Q: The target is a bacterial protein with a cupin type-2 domain. Its sequence is: MSDTDVIFRKAGGEFMPTTWGELNWKITGDGTPGAEMTFGTCRINPGERNQLHSHPDCEEILYVVSGDCEHKLGDALYRLEAGDAIRIPRNVRHWARALGTEPLFALIMFSSGARTAVNHEGEGAA

The starting binder is a nanobody, numbered here straight along its chain rather than by an antibody scheme: QVQLQESGGGLVQPGGSLRLSCAASGTSENSYVDGWYRQAPGKERELVASISRFRLTLYAESVEGRFTISRDNVKNTLYLQMNSLKPEDTAMYYCRDSNTDSWGQGTQVTVSS

The two are predicted to dock like this:
Amino acid sequence: MSDTDVIFRKAGGEFMPTTWGELNWKITGDGTPGAEMTFGTCRINPGERNQLHSHPDCEEILYVVSGDCEHKLGDALYRLEAGDAIRIPRNVRHWARALGTEPLFALIMFSSGARTAVNHEGEGAA
Amino acid sequence: QVQLQESGGGLVQPGGSLRLSCAASGTSENSYVDGWYRQAPGKERELVASISRFRLTLYAESVEGRFTISRDNVKNTLYLQMNSLKPEDTAMYYCRDSNTDSWGQGTQVTVSS
Repeated sequence: MSDTDVIFRKAGGEFMPTTWGELNWKITGDGTPGAEMTFGTCRINPGERNQLHSHPDCEEILYVVSGDCEHKLGDALYRLEAGDAIRIPRNVRHWARALGTEPLFALIMFSSGARTAVNHEGEGAA
Repeated sequence: QVQLQESGGGLVQPGGSLRLSCAASGTSENSYVDGWYRQAPGKERELVASISRFRLTLYAESVEGRFTISRDNVKNTLYLQMNSLKPEDTAMYYCRDSNTDSWGQGTQVTVSS
């Protein structure tokens, strides 16, 4: 077992810039063979949100590191602040919006190493 | 210079299946074929599916559950398995390498009774 199988440095990962911010995928089943979860970070620019999307193959936990968030989950809207988390069940349509003047920065965790996304609006990574 | 070539299109009845392939040729160390797009007559080109280097996948709602994107990293070849085809899937299908901003010339898929 090498250090690169268990230690994932802040500079590493698959950076994916988006129109609303960025995703950075730190741990996946493909990038780290044997990993059973997907883990990454999400930054959403102030006032912006990601696309309405869902995950047919896994559930998600989103944990707010900094910034304020309005989170749509199905038909509900929730306010989240730093330290809060939301559980996003499989197949539930959702998005997150950064509120105020600060970006939203969150950790995102998925119960599968091969997380799939389905966009219900727009195109591009969610 | 990277060249992309789609294959596997054709005429199929509703409910049928096709498997598209996209092979990359030429030279580029950054080449990574990662997405399938389609364009029907009179419509804008739309993303059908994409796959990241870590094999994280993204699908358009219209194809979810019916289409599966995959790739062979050794061959730098992208695939699209299309099942339960519908007439509204009729389009020219293109593959894309987003790193080199390269497109294939397309392969026609026609779903008709």

What is the site like?

A: It combines strands and loops. The binder's CDR2 lies across target residues E14, W25, T28 and D30, then pairs backbone to backbone with the target's stretch from R115 to N119. Binder framework residues reach the target's R93, H120 and E123. All structures and outcomes here are computed predictions, and none is an assay measurement.

Q: How does Y59→I, in the binder's CDR2, compare with the starting sequence?

A: It scores below it, so the start remains the parent sequence. Y59 rests against the target's T116, and its backbone hydrogen bonds to A117 and N119. The isoleucine mutant has no reliably predicted placement, so its contacts cannot show what changes.

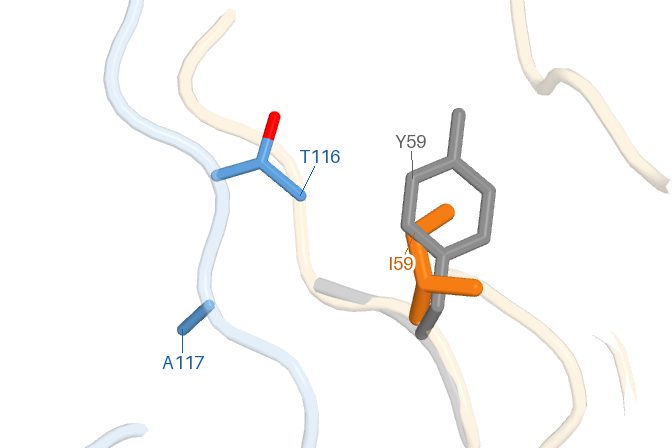
Binder mutation Y59→I beside T116 and A117, with the old side chain gray, the new one orange and target residues blue. These views use one predicted model apiece and draw its polar contacts as dashes; the text follows the consensus of the predictions, so the two can differ.

Q: What about R53→Y, also in CDR2?

A: It scores level with the parent sequence and is not kept. Both residues hydrogen bond to the target's E14 through the backbone, which may be why the side chain matters little.

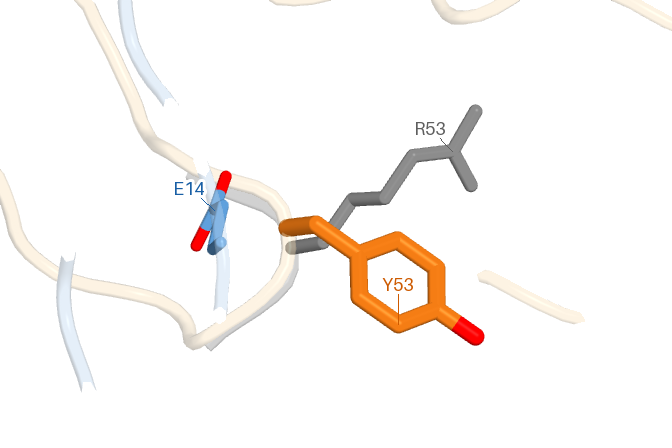
Binder mutation R53→Y beside the target's E14.

Q: And R55→G together with L56→I?

A: This mutant scores far below the parent sequence. R55 forms a salt bridge with the target's D30, while L56 nestles among W25, T28, T38, A114 and R115. Glycine removes the charge and isoleucine branches closer to the backbone. Either could be responsible, and the prediction settles on no clear arrangement.

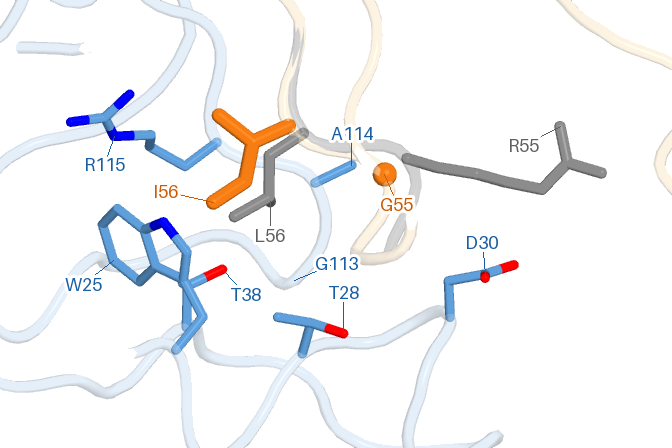
Binder mutations R55→G and L56→I overlaid on the parent's pose, near the target's W25, D30 and A114.

Q: What does F54→H do in the same loop?

A: It scores above the parent sequence and takes its place. Like phenylalanine, histidine touches the target's E14 and T28 and makes a backbone hydrogen bond to E14. It gives up contact with G31 but adds a hydrogen bond to T28. A ring with polar nitrogens seems to suit the threonine hydroxyl better than a purely hydrocarbon one.

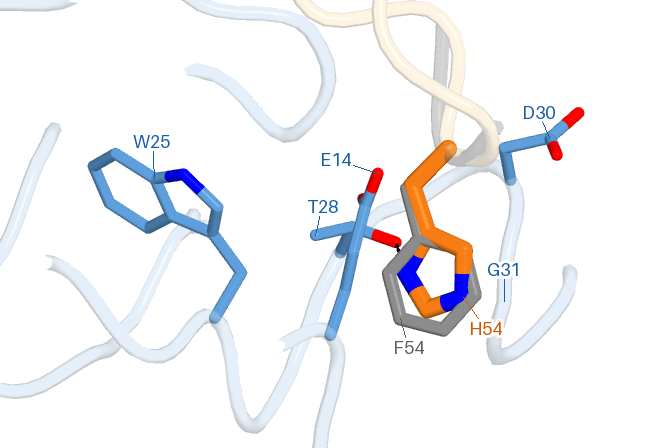
Binder mutation F54→H near the target's E14, T28 and G31.

Q: With H54 in place, how do L58→F and Y59→E fare together?

A: The pair scores far below the parent sequence, with no dependable docking. L58 lies against the target's A117, N119 and G124, and Y59 pairs with the same strand. A rigid ring at 58 or a charge at 59 might disturb that pairing, but this mutant cannot separate them.

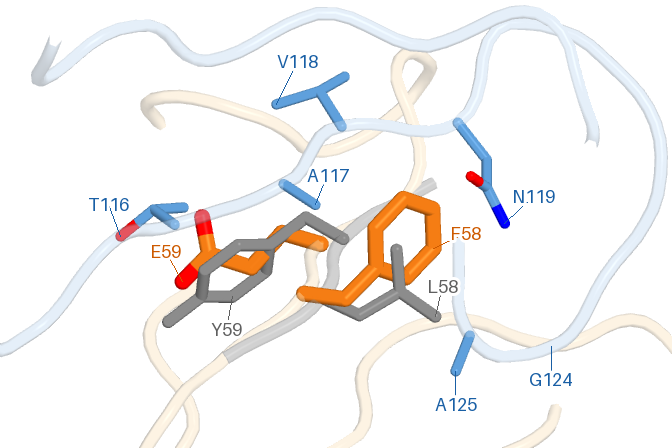
Binder mutations L58→F and Y59→E overlaid on the parent's pose, along the target's T116 to N119.

Q: How about S52→Y with L56→S?

A: Their mutant scores far below the parent sequence and has no trustworthy placement. The small S52 hydrogen bonds to the target's E14, and tyrosine may not fit there. Serine at 56 offers little to fill the space leucine occupies by W25, T28, T38 and A114. Either change could account for the drop.

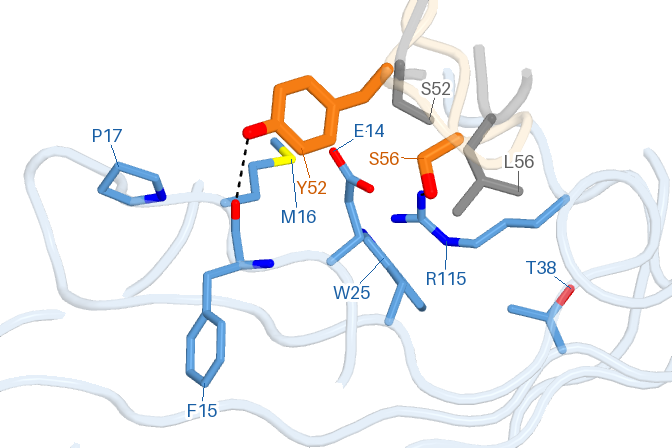
Binder mutations S52→Y and L56→S near the target's E14, M16 and W25.

Q: What comes of H54→N plus T57→L?

A: The result scores below the parent sequence. Asparagine hydrogen bonds to the target's E14 instead of T28. Leucine at 57 pairs with the backbone of R115 and A117, but only leans on T116, where threonine makes a hydrogen bond. Nearby, the binder's S52 loses its bond to E14, and L56 trades A114 for R115. The lost polar contacts are a plausible cost, though neither mutation is isolated.

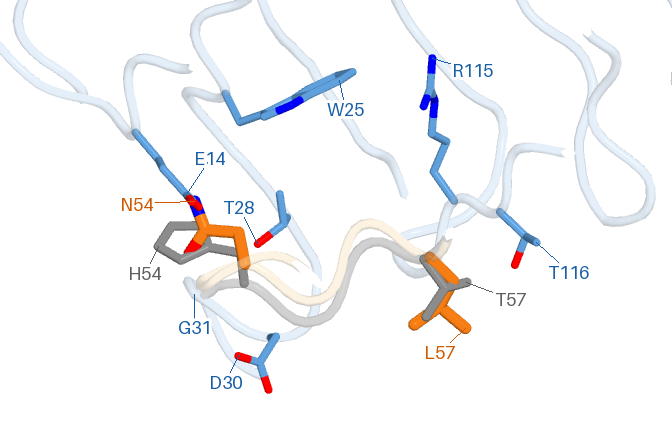
Binder mutations H54→N and T57→L near the target's E14, T28 and T116.

Q: And Y59→E alone?

A: It scores far below the parent sequence, so this mutation is enough for a large drop without L58→F. No convincing complex is predicted. Glutamate replaces the ring against the target's T116 with a charge, and it is a weaker strand former, which may unsettle the pairing with A117 and N119.

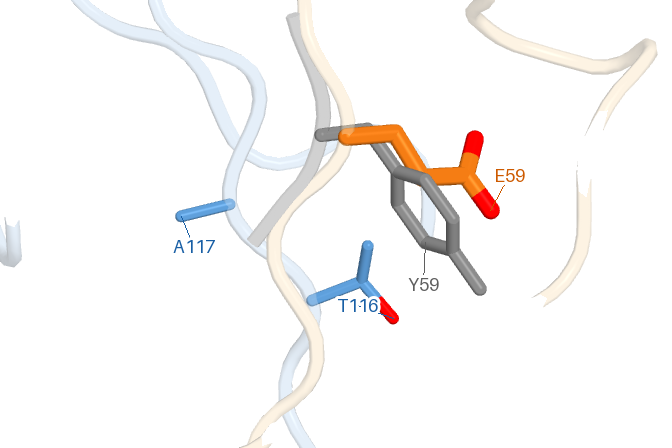
Binder mutation Y59→E overlaid on the parent's pose, beside the target's T116 and A117.

Q: What happens with L58→M in CDR2 and S98→A in CDR3?

A: This mutant scores above the parent sequence, and both mutations are carried forward. Methionine keeps leucine's contacts with the target's A117 and N119 but leaves G124. Neither residue at 98 touches the target consistently. Elsewhere in the binder, R53 comes against E14 and T57 gains a backbone hydrogen bond to R115, while L47 stops resting against E123 and H54 against E14. Flexible methionine may let the strand settle better, but an indirect effect of A98 is also possible.

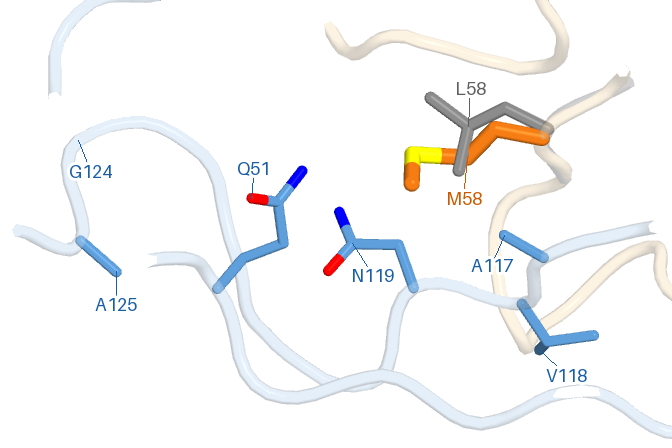
Binder mutation L58→M near the target's A117, N119 and G124.

Q: In this background, what does the reversion H54→F give?

A: It scores below the parent sequence. Phenylalanine touches the target's E14, T28 and G31 and keeps the backbone bond to E14, but cannot hydrogen bond to T28. That supports the idea that histidine's advantage lies in this polar contact.

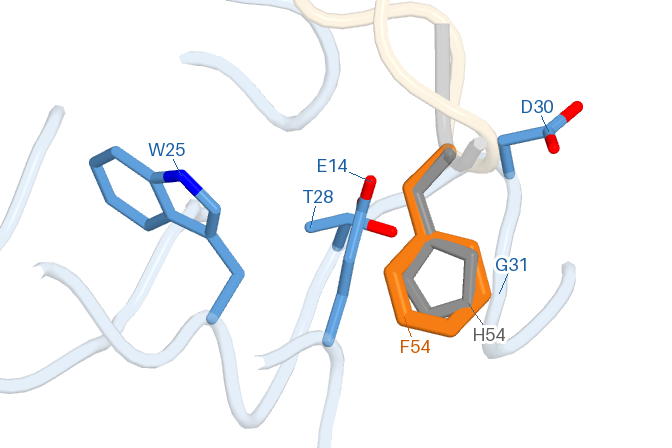
Binder mutation H54→F near the target's E14, T28 and G31.

Q: And H54→Y?

A: Tyrosine also scores below histidine. Its contacts match phenylalanine's, with no hydrogen bond to the target's T28. Its hydroxyl sits at the far end of a larger ring, probably out of position to stand in for a histidine nitrogen.

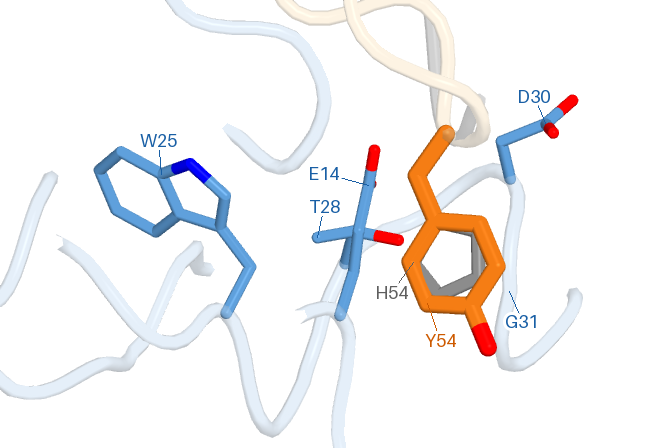
Binder mutation H54→Y near the target's E14, T28 and G31.

Q: How does L56→Q do?

A: The mutant scores below the parent sequence. Glutamine still meets the target's W25 and T28 and adds a hydrogen bond to R115, but it loses T38 and A114. The binder's H54 also loses its bond to T28. A polar amide appears to be a poor exchange for leucine's hydrophobic fit beside the tryptophan.

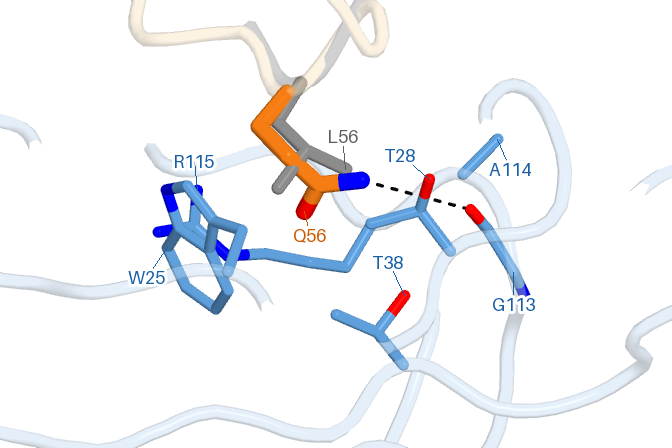
Binder mutation L56→Q near the target's W25, T28 and R115.

Q: What about L56→Y?

A: That one scores far below the parent sequence, and its position on the target is uncertain. The space leucine fills among the target's W25, T28, T38 and A114 is probably too tight for a long, rigid aromatic side chain.

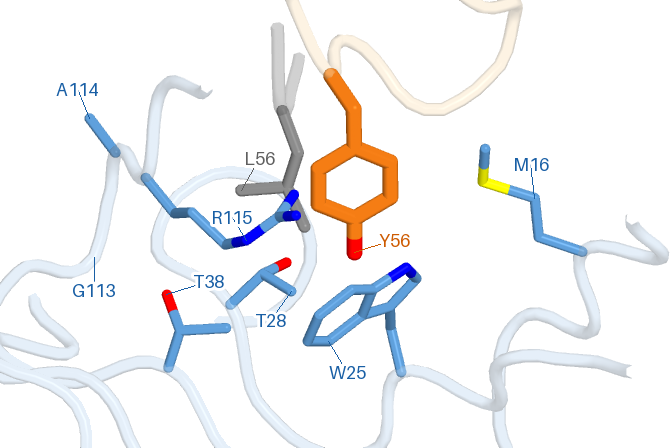
Binder mutation L56→Y near the target's W25, T38 and A114.

Q: How does Y59→I fare now that the parent sequence carries H54, M58 and A98?

A: It scores far above the parent sequence and becomes the new one. Isoleucine keeps the backbone bonds to the target's A117 and N119, and lies against V118 rather than T116. The binder's Y32 and N99 now reach P17. H54 regains side-chain contact with E14 but leaves G31, and the hydrogen bonds to E14 from S52 and the H54 backbone disappear.

Isoleucine favors strands and is a natural hydrophobic partner for valine, which may help. Yet the same mutation scores below the starting sequence when made there, so its benefit depends on one or more of the intervening mutations. The contacts do not reveal which.

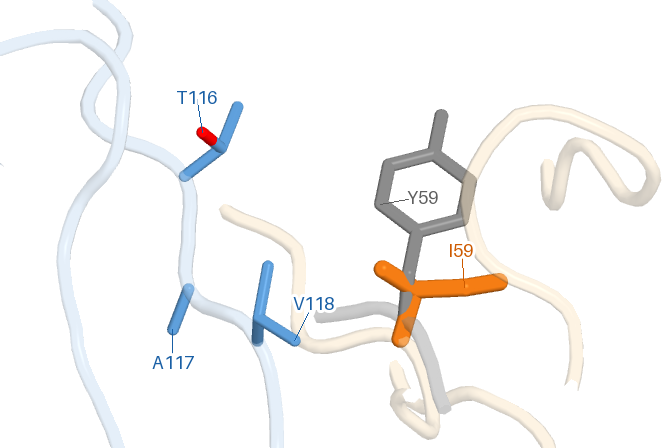
Binder mutation Y59→I beside the target's T116, A117 and V118.

Q: What is the effect of I51→L with L56→W?

A: Together they score far below the parent sequence, leaving no well-defined complex. I51 only grazes the target's M16, whereas L56 sits against W25 and A114. Crowding by tryptophan would agree with the tyrosine result at 56, although the change at 51 may contribute.

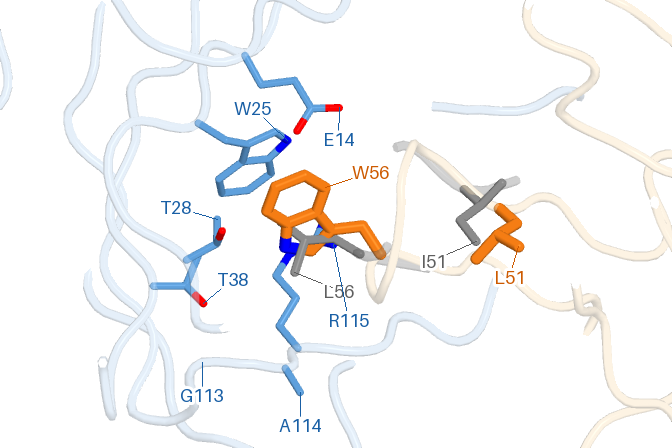
Binder mutations I51→L and L56→W near the target's E14, W25 and A114.

Q: What does Y32→N do in CDR1?

A: It scores below the parent sequence. Y32 hydrogen bonds to the target's E14 and spreads across E14, M16 and P17. The shorter asparagine makes no lasting target contact, and the binder's N99 loses P17 too, as E61 does V118. S52 and the H54 backbone regain their bonds to E14, but these apparently do not make up for the ring.

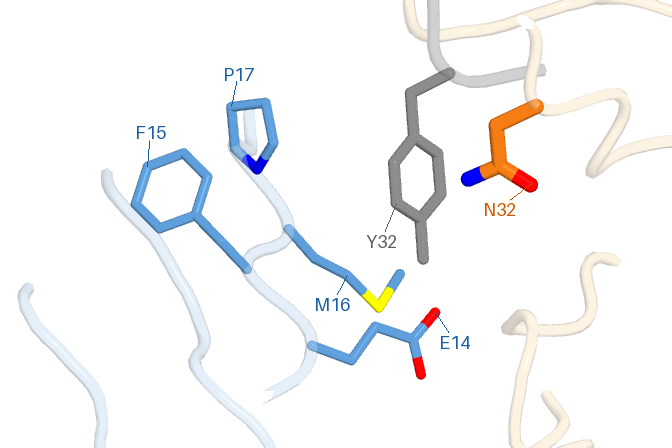
Binder mutation Y32→N near the target's E14, M16 and P17.

Q: And I51→P combined with R55→L?

A: The combination scores far below the parent sequence and cannot be placed with any certainty. Leucine removes the salt bridge to the target's D30. Proline at 51, though nearly out of the target's reach, could distort the backbone leading into CDR2. Their shares of the loss are unknown.

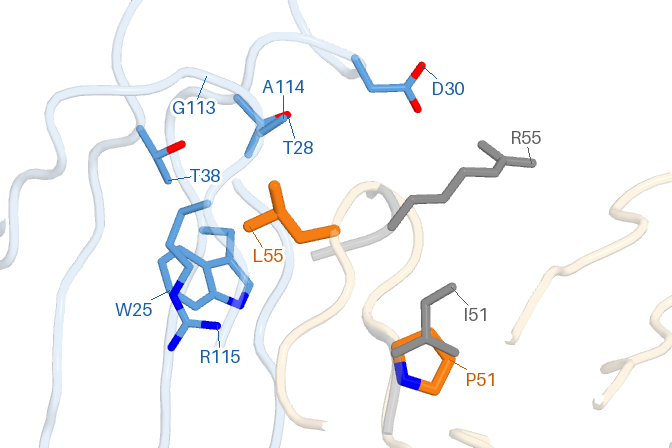
Binder mutations I51→P and R55→L near the target's W25, T28 and D30.

Q: How does T57→W turn out?

A: Tryptophan scores below threonine. It keeps the backbone bonds to the target's R115 and A117 and adds contact with T116, while the binder's S52 regains its bond to E14. These contacts do not explain the drop. Threonine's preference for strands may matter, which would also fit the earlier mutant containing L57.

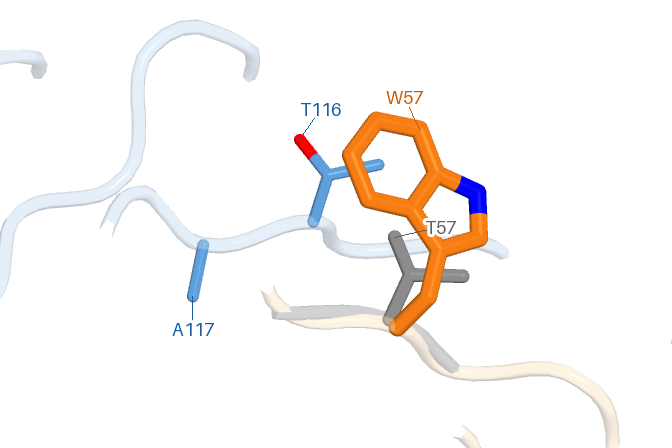
Binder mutation T57→W beside the target's T116 and A117.

Q: What about I51→T?

A: It scores below the parent sequence. Both residues just brush the target's M16, so the differences lie elsewhere. The binder's H54 shifts from E14 toward D30 and G31, hydrogen bonding to D30 instead of T28, and Y32 loses P17. This suggests that isoleucine helps hold CDR2 in position from within the binder.

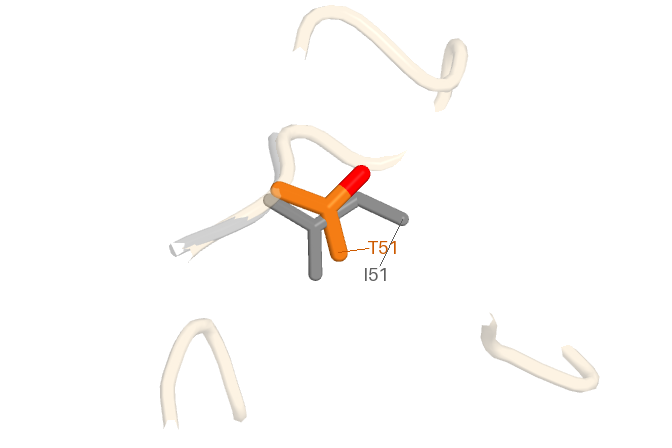
Binder mutation I51→T, with no target residue close enough to be drawn.

Q: Which design is best overall?

A: The one carrying F54→H, L58→M, Y59→I and S98→A. It scores far above the start and has a confidently predicted interface, though whether it really binds is unknown.

Its sequence is: QVQLQESGGGLVQPGGSLRLSCAASGTSENSYVDGWYRQAPGKERELVASISRHRLTMIAESVEGRFTISRDNVKNTLYLQMNSLKPEDTAMYYCRDANTDSWGQGTQVTVSS

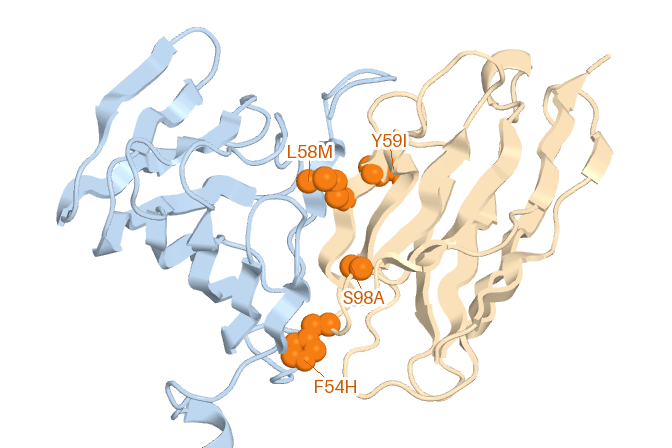
The whole final complex, with the target pale blue, the binder pale orange and side chains that differ from the start as orange spheres.

Q: What does this target want from a binder?

A: The predictions favor a CDR2 whose residues 57 to 59 pair with the target's backbone from R115 to N119. Threonine suits 57. Methionine at 58 reaches Q51, H53, A117 and N119 in the final design, though its benefit is never separated from that of A98. Isoleucine at 59 suits V118, but only in the later background.

Along the rest of the loop, they favor histidine at 54 for a hydrogen bond to the target's T28, and the medium-sized, hydrophobic leucine at 56 against W25 and A114. Isoleucine at 51 appears to support the loop, while 53 tolerates tyrosine. In CDR1, tyrosine at 32 covers the target's E14, M16 and P17. The binder's R55 and E61 form salt bridges with D30 and R93, although neither is mutated alone.

The predictions disfavor polar or bulky aromatic residues at 56, phenylalanine or tyrosine at 54, tryptophan at 57, glutamate at 59, asparagine at 32 and threonine at 51. Extra contacts alone do not ensure stronger predicted binding, and a mutation's value can change with the sequence around it.